The target is a C_GCAxxG_C_C family probable redox protein from Bacillota.

Target sequence: MSKDALQVVALHSEGGINCSQAMLSVYGKYFGMPKELAIKVAAAFGGGMGGMGKTCGAVTGAFLVLGLTYEIGNPQSRSEIYGLVKEFTKRFIDLHGSISCTELLGYDMSTEEGMKTIKEKGLTKNICPGLDQSAAEILEELLAGKL

Starting nanobody, numbered sequentially rather than by an antibody scheme: EVQLQASGGGLVQAGGSLRLSCAASGRIEDIFAVAWFRQAPGKEREFVTAIRWNVGSTSYTDSVKGRFTISRDNAKNTVYLEMNSLKPEDTAVYYCATIDVGKPYSITDLSSYDYWGQGTQVTVSS

Computed backbone of the complex, before any changes:
């Protein structure tokens, strides 16, 4: 596991921020994004986007980082970023079977009962570090030479 | 402690169909996902498909998409694999396996699976 991937896991586990915030704050620095701005920009994407149990924050955080490769004035930037998003998603699904927080954890955190089970079984604590690691490693492979 | 009983294998001609069953017993409340793996002679055991126990979502390896369907019967605690349009390259021993809730995992990685059924042979003749 790279130093940056370890940092993402540590920030999410111990730093009081969600996985999207951790991803963007660690990798955003390579594109000149201040840590404080990264934390604000990514804040909405935790808990599968605002606690809705939808797209995993490690995935949306990676998408935000991919977006930072955009070159203003380059007509190819949008298609290149969309290609990276599709490839990231394919690799993440190959490993974990989904990008949905609800599917990844097996319970829906947007419901009272699902959140209760997630807390009782420690699902975020036990599962999410591996998702963070996978997202970071895929991102590093896709952005080799830019980090 | 989950016990798995795989069944339904057999000999079928190319283009034919089979349905495999994986009956789960024991601590079924601990099941996160059930998957089918297969092992052809001389090859490594490989991921085929999985279903998430509680949410019902499914995953498929590319070579079986559109031909195989995984499903769960909640009342019988049994997972089915409907295999259609079978090809000689589908010939293998098929194993079902489960992942326990609350553990790190990769859905396609053999090492993530906690309990395994015995295999059931599928042979597809040309």
């Amino acid at each position: 596991m790279s130093k940056d991937a370890l940092q993402v896991v540590a920030l999410h586990s111990e730093g009081g921020i969600n996985c999207s915030q951790a991803m963007l704050s660690v990798y955003g620095k390579y594109f000149g994004m201040p840590k404080e701005l990264a934390i604000k920009v990514a804040a909405a994407f935790g808990g599968g986007m605002g606690g809705m149990g939808k797209t995993c924050g490690a995935v949306t955080g990676a998408f935000l980082v991919l977006g930072l490769t955009y070159e203003i004035g380059n007509p190819q930037s949008r298609s290149e970023i969309y290609g990276l998003v599709k490839e990231f998603t394919k690799r993440f699904i190959d490993l974990h079977g989904s990008i949905s927080c609800t599917e990844l954890l097996g319970y829906d955190m947007s419901t009272e009962e699902g959140m209760k089970t997630i807390k009782e079984k420690g699902l975020t604590k036990n599962i999410c570090p591996g998702l963070d690691q996978s997202a970071a490693e895929i991102l590093e492979e896709l952005l080799a030479g830019k980090l | 402690e989950v016990q798995l009983q795989a069944s339904g294998g057999g000999l079928v001609q190319a283009g034919g169909s089979l349905r495999l069953s994986c009956a789960a017993s024991g601590r079924i409340e601990d099941i996160f996902a059930v998957a089918w793996f297969r092992q052809a002679p001389g090859k490594e055991r490989e991921f085929v498909t999985a279903i998430r126990w509680n949410v019902g979502s499914t995953s498929y390896t590319d070579s079986v998409k559109g031909r195989f369907t995984i499903s769960r019967d909640n009342a019988k605690n049994t997972v089915y694999l409907e295999m259609n349009s079978l090809k000689p390259e589908d010939t293998a021993v098929y194993y079902c396996a489960t992942i326990d809730v609350g553990k790190p995992y990769s859905i396609t990685d053999l090492s993530s699976y906690d309990y395994w059924g015995q295999g059931t042979q599928v042979t597809v003749s040309s």

All structures and binding outcomes here are computed predictions, not measurements.

## Design 1

Binder Val55 in CDR2 touches target Glu103 and Gly106, while Ser106 in CDR3 hydrogen-bonds to the target's Leu95 backbone. What do p.Val55Leu and p.Ser106Arg do?

Result: Predicted affinity is higher, and this becomes the parent sequence. Leu55 additionally reaches target Thr102, and Arg106 hydrogen-bonds to target Ser134 and forms a salt bridge with Glu137. Framework Asp62 also pairs with target Lys90. Longer reach probably helps, though neither edit is isolated.

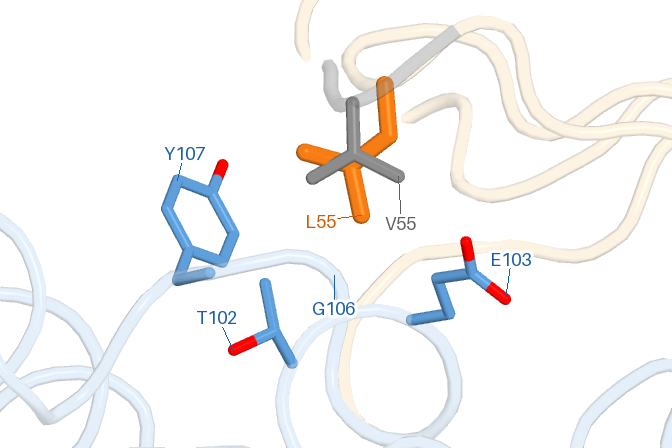
p.Val55Leu (old side chain gray, new orange) with target Thr102, Glu103 and Gly106 (blue). These views use one predicted model apiece and draw its polar contacts as dashes; the discussion ignores those that don't recur across predictions.

## Design 2

Pro104 in CDR3 only grazes target Asn126. How does p.Pro104Leu fare?

Result: It ranks far worse, with no reliable placement on the target. Proline's rigid ring may help shape the loop.

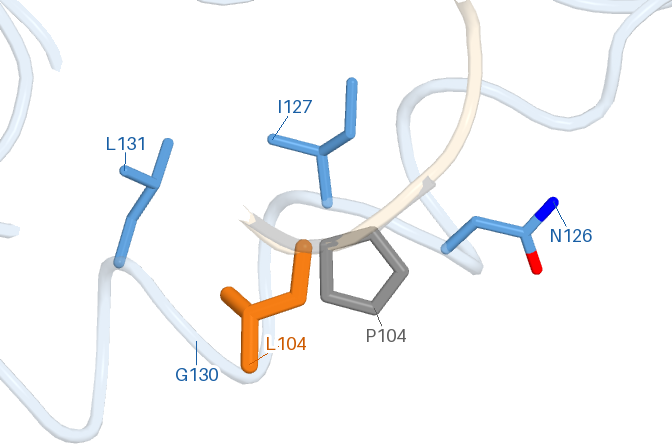
p.Pro104Leu with target Asn126 and Ile127.

## Design 3

Binder Arg52 hydrogen-bonds to the target backbone at His96 and Glu103; Tyr105 lies against target His96 and bonds to the Leu104 backbone. What follows from p.Arg52Ile and p.Tyr105Arg?

Result: Predicted affinity is much lower, and the bound arrangement is uncertain. Losing either Arg52's hydrogen bonds or the aromatic ring could be responsible.

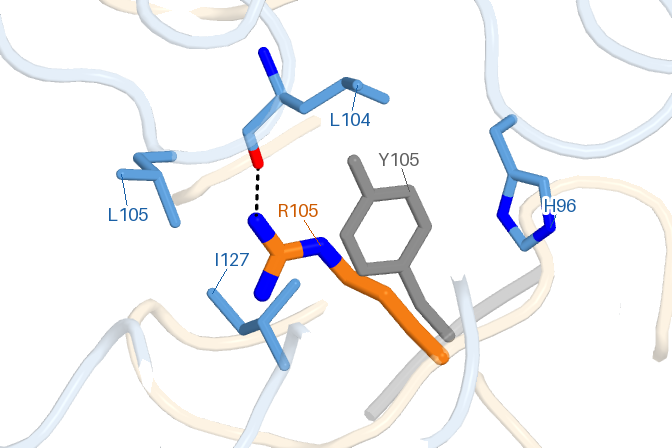
p.Tyr105Arg with target His96 and Leu104.

## Design 4

The backbones of binder Gly102 and Ile107 hydrogen-bond to target Asn126 and Leu95, respectively. What about p.Gly102Tyr with p.Ile107Ala?

Result: The design scores far below the parent sequence and yields no dependable complex. Tyrosine may crowd the loop, or alanine may sacrifice packing against target Leu95 and His96.

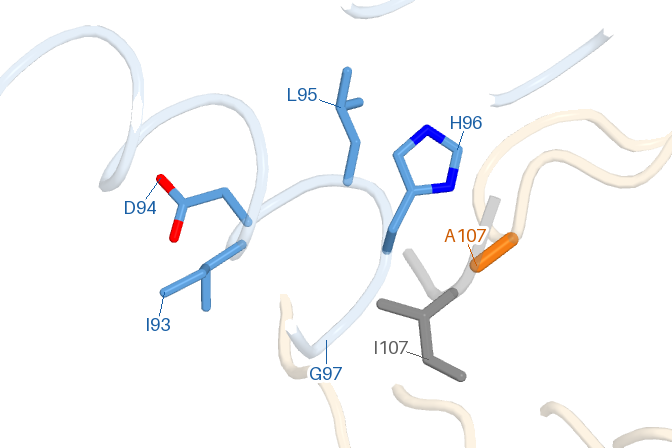
p.Ile107Ala with target Leu95 and His96.

## Design 5

Binder Tyr105 engages target His96 and Leu104, and Thr108 hydrogen-bonds to the target's Asp94 backbone. How do p.Tyr105Thr and p.Thr108Pro compare?

Result: Together they are predicted to diminish binding sharply. Thr105 keeps only its backbone bond to target His96, and Pro108 exchanges the Asp94 bond for contact with Leu95. The missing ring or a constrained backbone may be the cost.

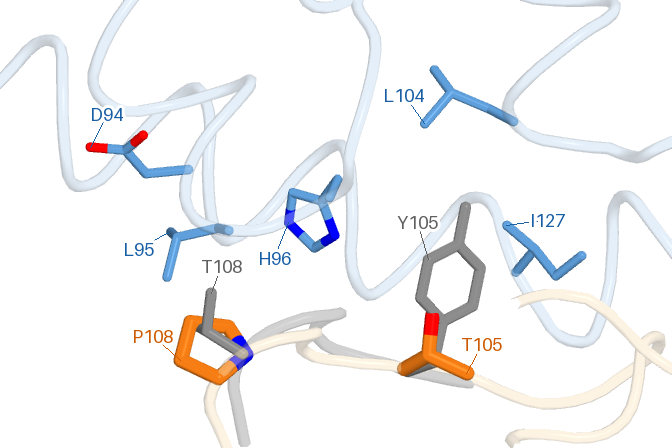
p.Tyr105Thr and p.Thr108Pro with target Asp94, Leu95 and His96.

## Design 6

What does p.Thr108Ile do alone, replacing the threonine bonded to target Asp94?

Result: It ranks far better and is carried forward. Ile108 gives up that bond and rests against target Leu95, which binder Ile107 stops packing against. Hydrophobic contact seems worth more here than the polar bond.

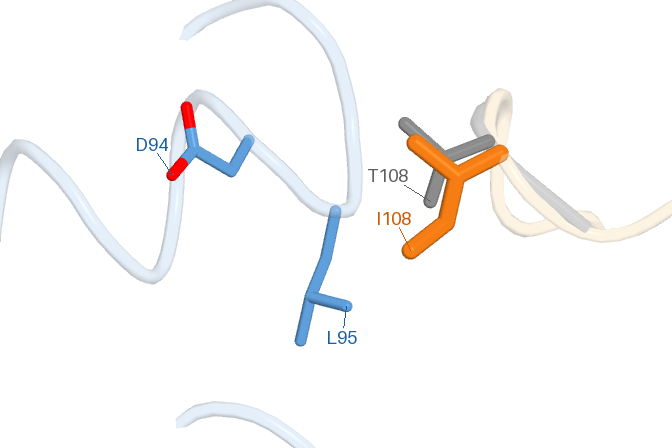
p.Thr108Ile with target Asp94 and Leu95.

## Design 7

Binder Tyr105 and Ile107 both lean on target His96. What happens with p.Tyr105Asn and p.Ile107Trp?

Result: Predicted affinity is far lower. Trp107 adds contact with target Gly97, but Asn105 loses the His96 packing and Leu104 bond. Polar contacts elsewhere rearrange. The added bulk apparently cannot replace what tyrosine supplies.

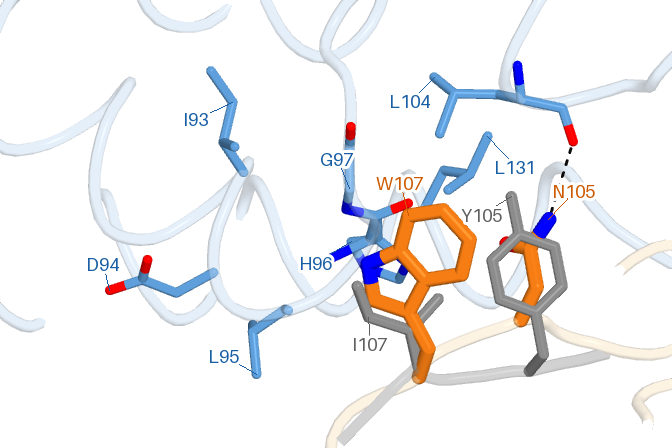
p.Ile107Trp and p.Tyr105Asn with target His96, Gly97 and Leu104.

## Design 8

Binder Leu55 covers target Thr102, Glu103 and Gly106, while Arg106 meets target Leu95, Ser134 and Glu137. Where do p.Leu55Gly and p.Arg106Ser rank?

Result: They rank much worse. Gly55 has no lasting contact, and Ser106 bonds only to the target's Leu95 backbone. Lost packing and lost charge pairing may both contribute.

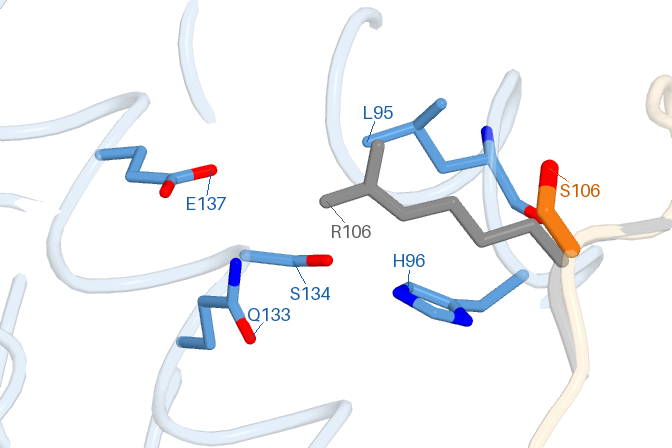
p.Arg106Ser with target Leu95, Ser134 and Glu137.

## Design 9

Arg52 in CDR2 bonds to the target backbone at His96 and Glu103. What does p.Arg52Asn change?

Result: Predicted affinity is about the same, and the parent sequence keeps arginine. Asn52 retains just the Glu103 backbone bond, suggesting that a smaller hydrogen-bond donor suffices.

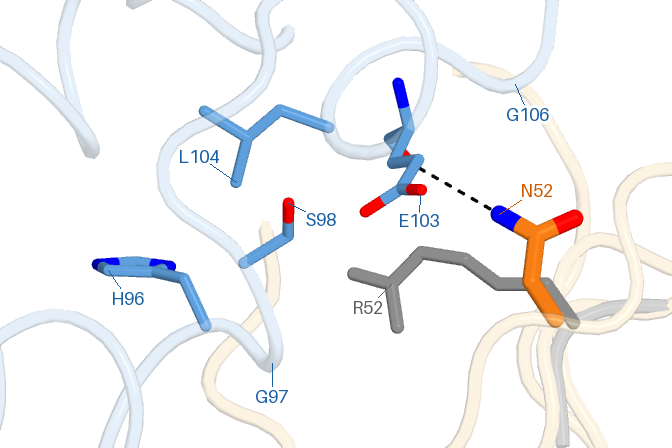
p.Arg52Asn with target His96 and Glu103.

## Design 10

Binder Arg52 and Tyr105 both bond to target backbone, including Glu103 and Leu104, respectively. How do p.Arg52Gly and p.Tyr105Phe fare?

Result: The pair scores far below the parent sequence. Gly52 loses steady contact; Phe105 holds target His96 but lacks the hydroxyl for the Leu104 bond. Either loss could matter.

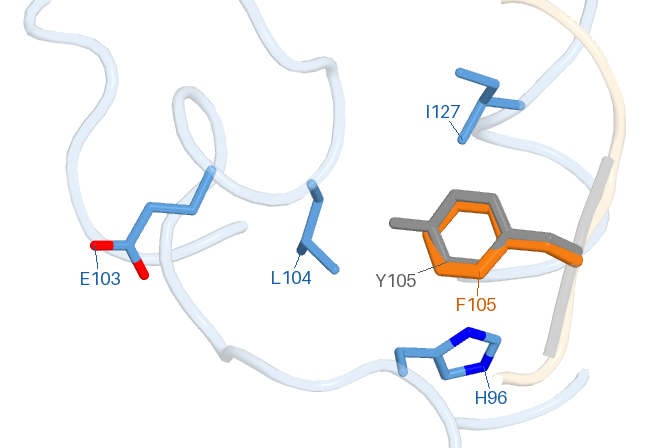
p.Tyr105Phe with target His96 and Leu104.

## Design 11

Binder Arg52 contacts target His96, Gly97 and Glu103, while Pro104 brushes target Asn126. What comes of p.Arg52Thr and p.Pro104Tyr?

Result: They are predicted to diminish binding greatly. Thr52 makes no stable contact. Tyr104 meets target His96 and Gly130, but binder Arg106 loses its bonds to Ser134 and Glu137, perhaps because the new ring displaces it.

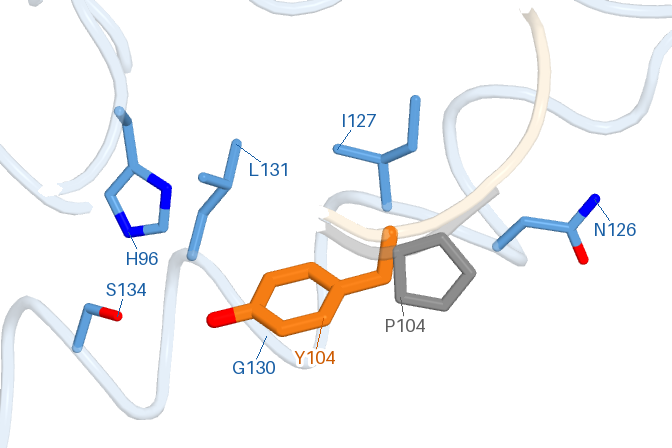
p.Pro104Tyr with target His96, Gly130 and Ser134.

## Design 12

Binder Leu55 sits against target Thr102, Glu103 and Gly106, and Tyr105 against target His96. What about p.Leu55Pro with p.Tyr105Lys?

Result: This ranks far worse, with no trustworthy bound structure. Proline may distort CDR2, and lysine may be a poor substitute for a flat ring.

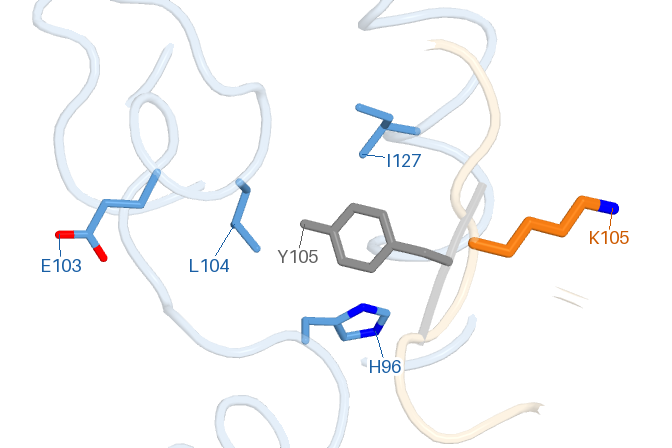
p.Tyr105Lys with target His96 and Leu104.

## Design 13

Binder Arg106 bonds to target Ser134 and Glu137. What is the effect of p.Arg106Leu?

Result: Predicted affinity is lower. Leu106 merely skims target Leu95, His96 and Ser134. This helical patch seems to favor a long, positively charged side chain.

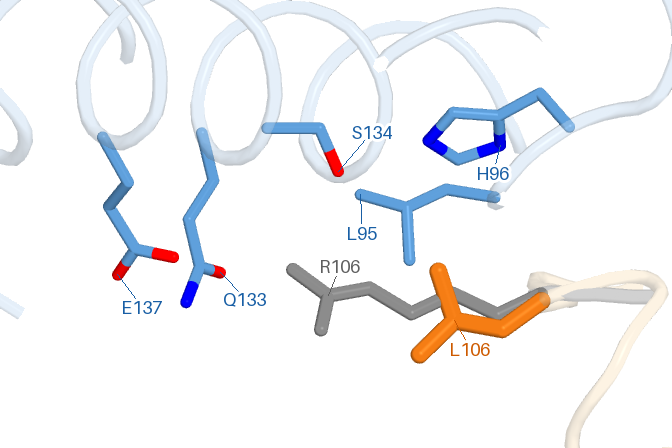
p.Arg106Leu with target Ser134 and Glu137.

## Design 14

Binder Ile107 touches target His96 and shares a backbone hydrogen bond with Leu95. How does p.Ile107Glu score?

Result: It scores below the parent sequence. Glu107 keeps both contacts, although binder Arg52 stops packing against target Glu103. The contacts explain little; partly burying a charge may be costly.

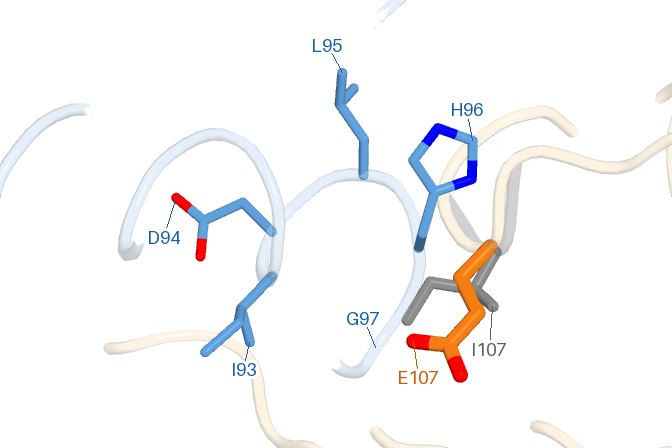
p.Ile107Glu with target Leu95 and His96.

## Design 15

What if p.Arg106Tyr replaces the arginine spanning target Leu95, Ser134 and Glu137?

Result: The design ranks worse. Tyr106 lies against target Leu95 and His96 without arginine's polar bonds, and binder Ile108 loses its Leu95 contact. Packing apparently does not compensate for the missing bonds.

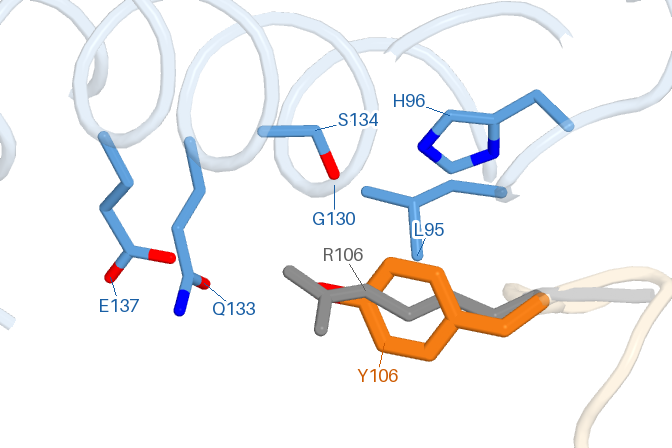
p.Arg106Tyr with target Leu95, His96 and Glu137.

## Design 16

Binder Tyr105 holds target His96 and Leu104, and Ile108 touches target Leu95. What do p.Tyr105Met and p.Ile108Leu bring?

Result: Predicted affinity is much lower, and the binder cannot be placed confidently. Hydrophobicity alone may be insufficient without tyrosine's ring and hydroxyl or isoleucine's shape.

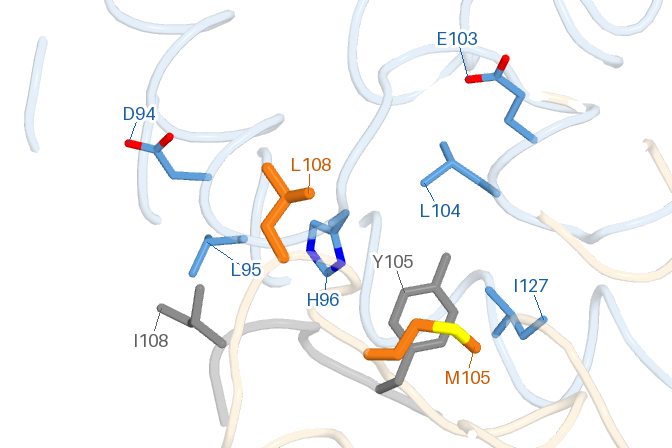
p.Tyr105Met and p.Ile108Leu with target Leu95, His96 and Leu104.

## Design 17

Binder Ser57 contacts target Glu103, while Lys103 scarcely reaches target Ile127. How do p.Ser57Phe and p.Lys103Tyr perform?

Result: They score far below the parent sequence. Tyr103 only grazes the target. Phe57 meets target Glu103, but binder Arg52 and Leu55 no longer pack there, which suggests crowding.

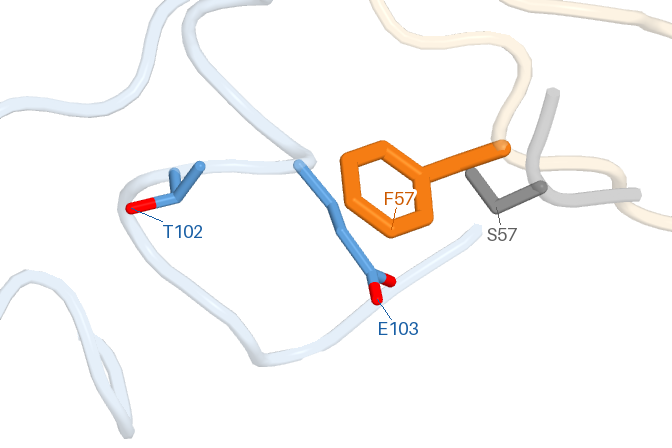
p.Ser57Phe with target Thr102 and Glu103.

## Design 18

Neither Ala33 in CDR1 nor Asp100 in CDR3 steadily touches the target. What happens with p.Ala33Leu and p.Asp100Glu?

Result: The pair is predicted to boost binding and is kept. Neither new residue makes steady contact, though binder Ser57 gains a hydrogen bond to target Glu103. Direct contacts do not explain the gain; the loops may settle differently.

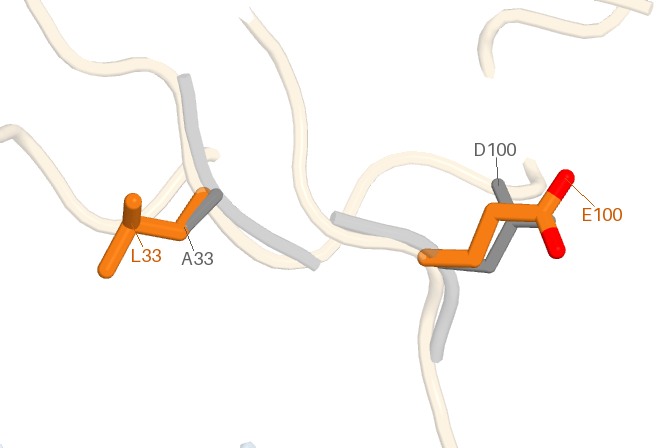
p.Ala33Leu and p.Asp100Glu, with no target residue near enough to draw.

## What does this target want from a binder?

Design 18 is the overall best and ranks far better than the start, with a confidently predicted interface. It carries p.Ala33Leu, p.Val55Leu, p.Asp100Glu, p.Ser106Arg and p.Thr108Ile.

Final sequence: EVQLQASGGGLVQAGGSLRLSCAASGRIEDIFLVAWFRQAPGKEREFVTAIRWNLGSTSYTDSVKGRFTISRDNAKNTVYLEMNSLKPEDTAVYYCATIEVGKPYRIIDLSSYDYWGQGTQVTVSS

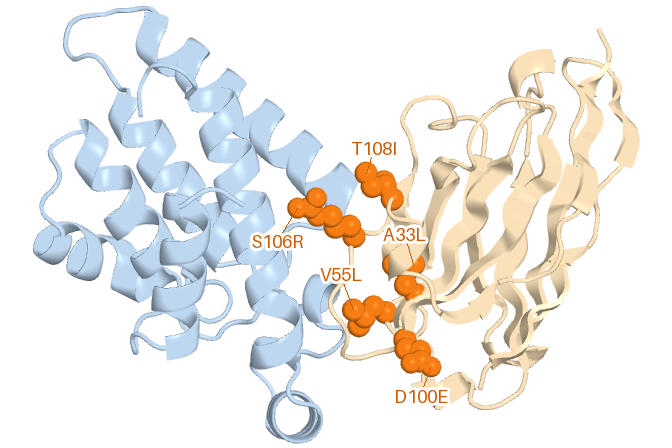
The final complex, target pale blue and binder pale orange, with changed side chains as orange spheres.

The predictions favor a CDR3 that grips target Leu95 and His96 through backbone hydrogen bonds and packing, with tyrosine at binder position 105 and hydrophobic isoleucines at 107 and 108. They also favor arginine at 106, reaching target Ser134 and Glu137. Around target Glu103, the preferred CDR2 has a hydrogen-bond donor such as arginine or asparagine at 52, leucine at 55 and a small polar residue at 57.

They disfavor leucine in place of binder Pro104, an uncharged residue at 106 and glutamate at 107. Every design replacing Tyr105 ranks far worse, as do those adding bulk at 57 or 102, but each carries a second edit, so those cautions are less certain.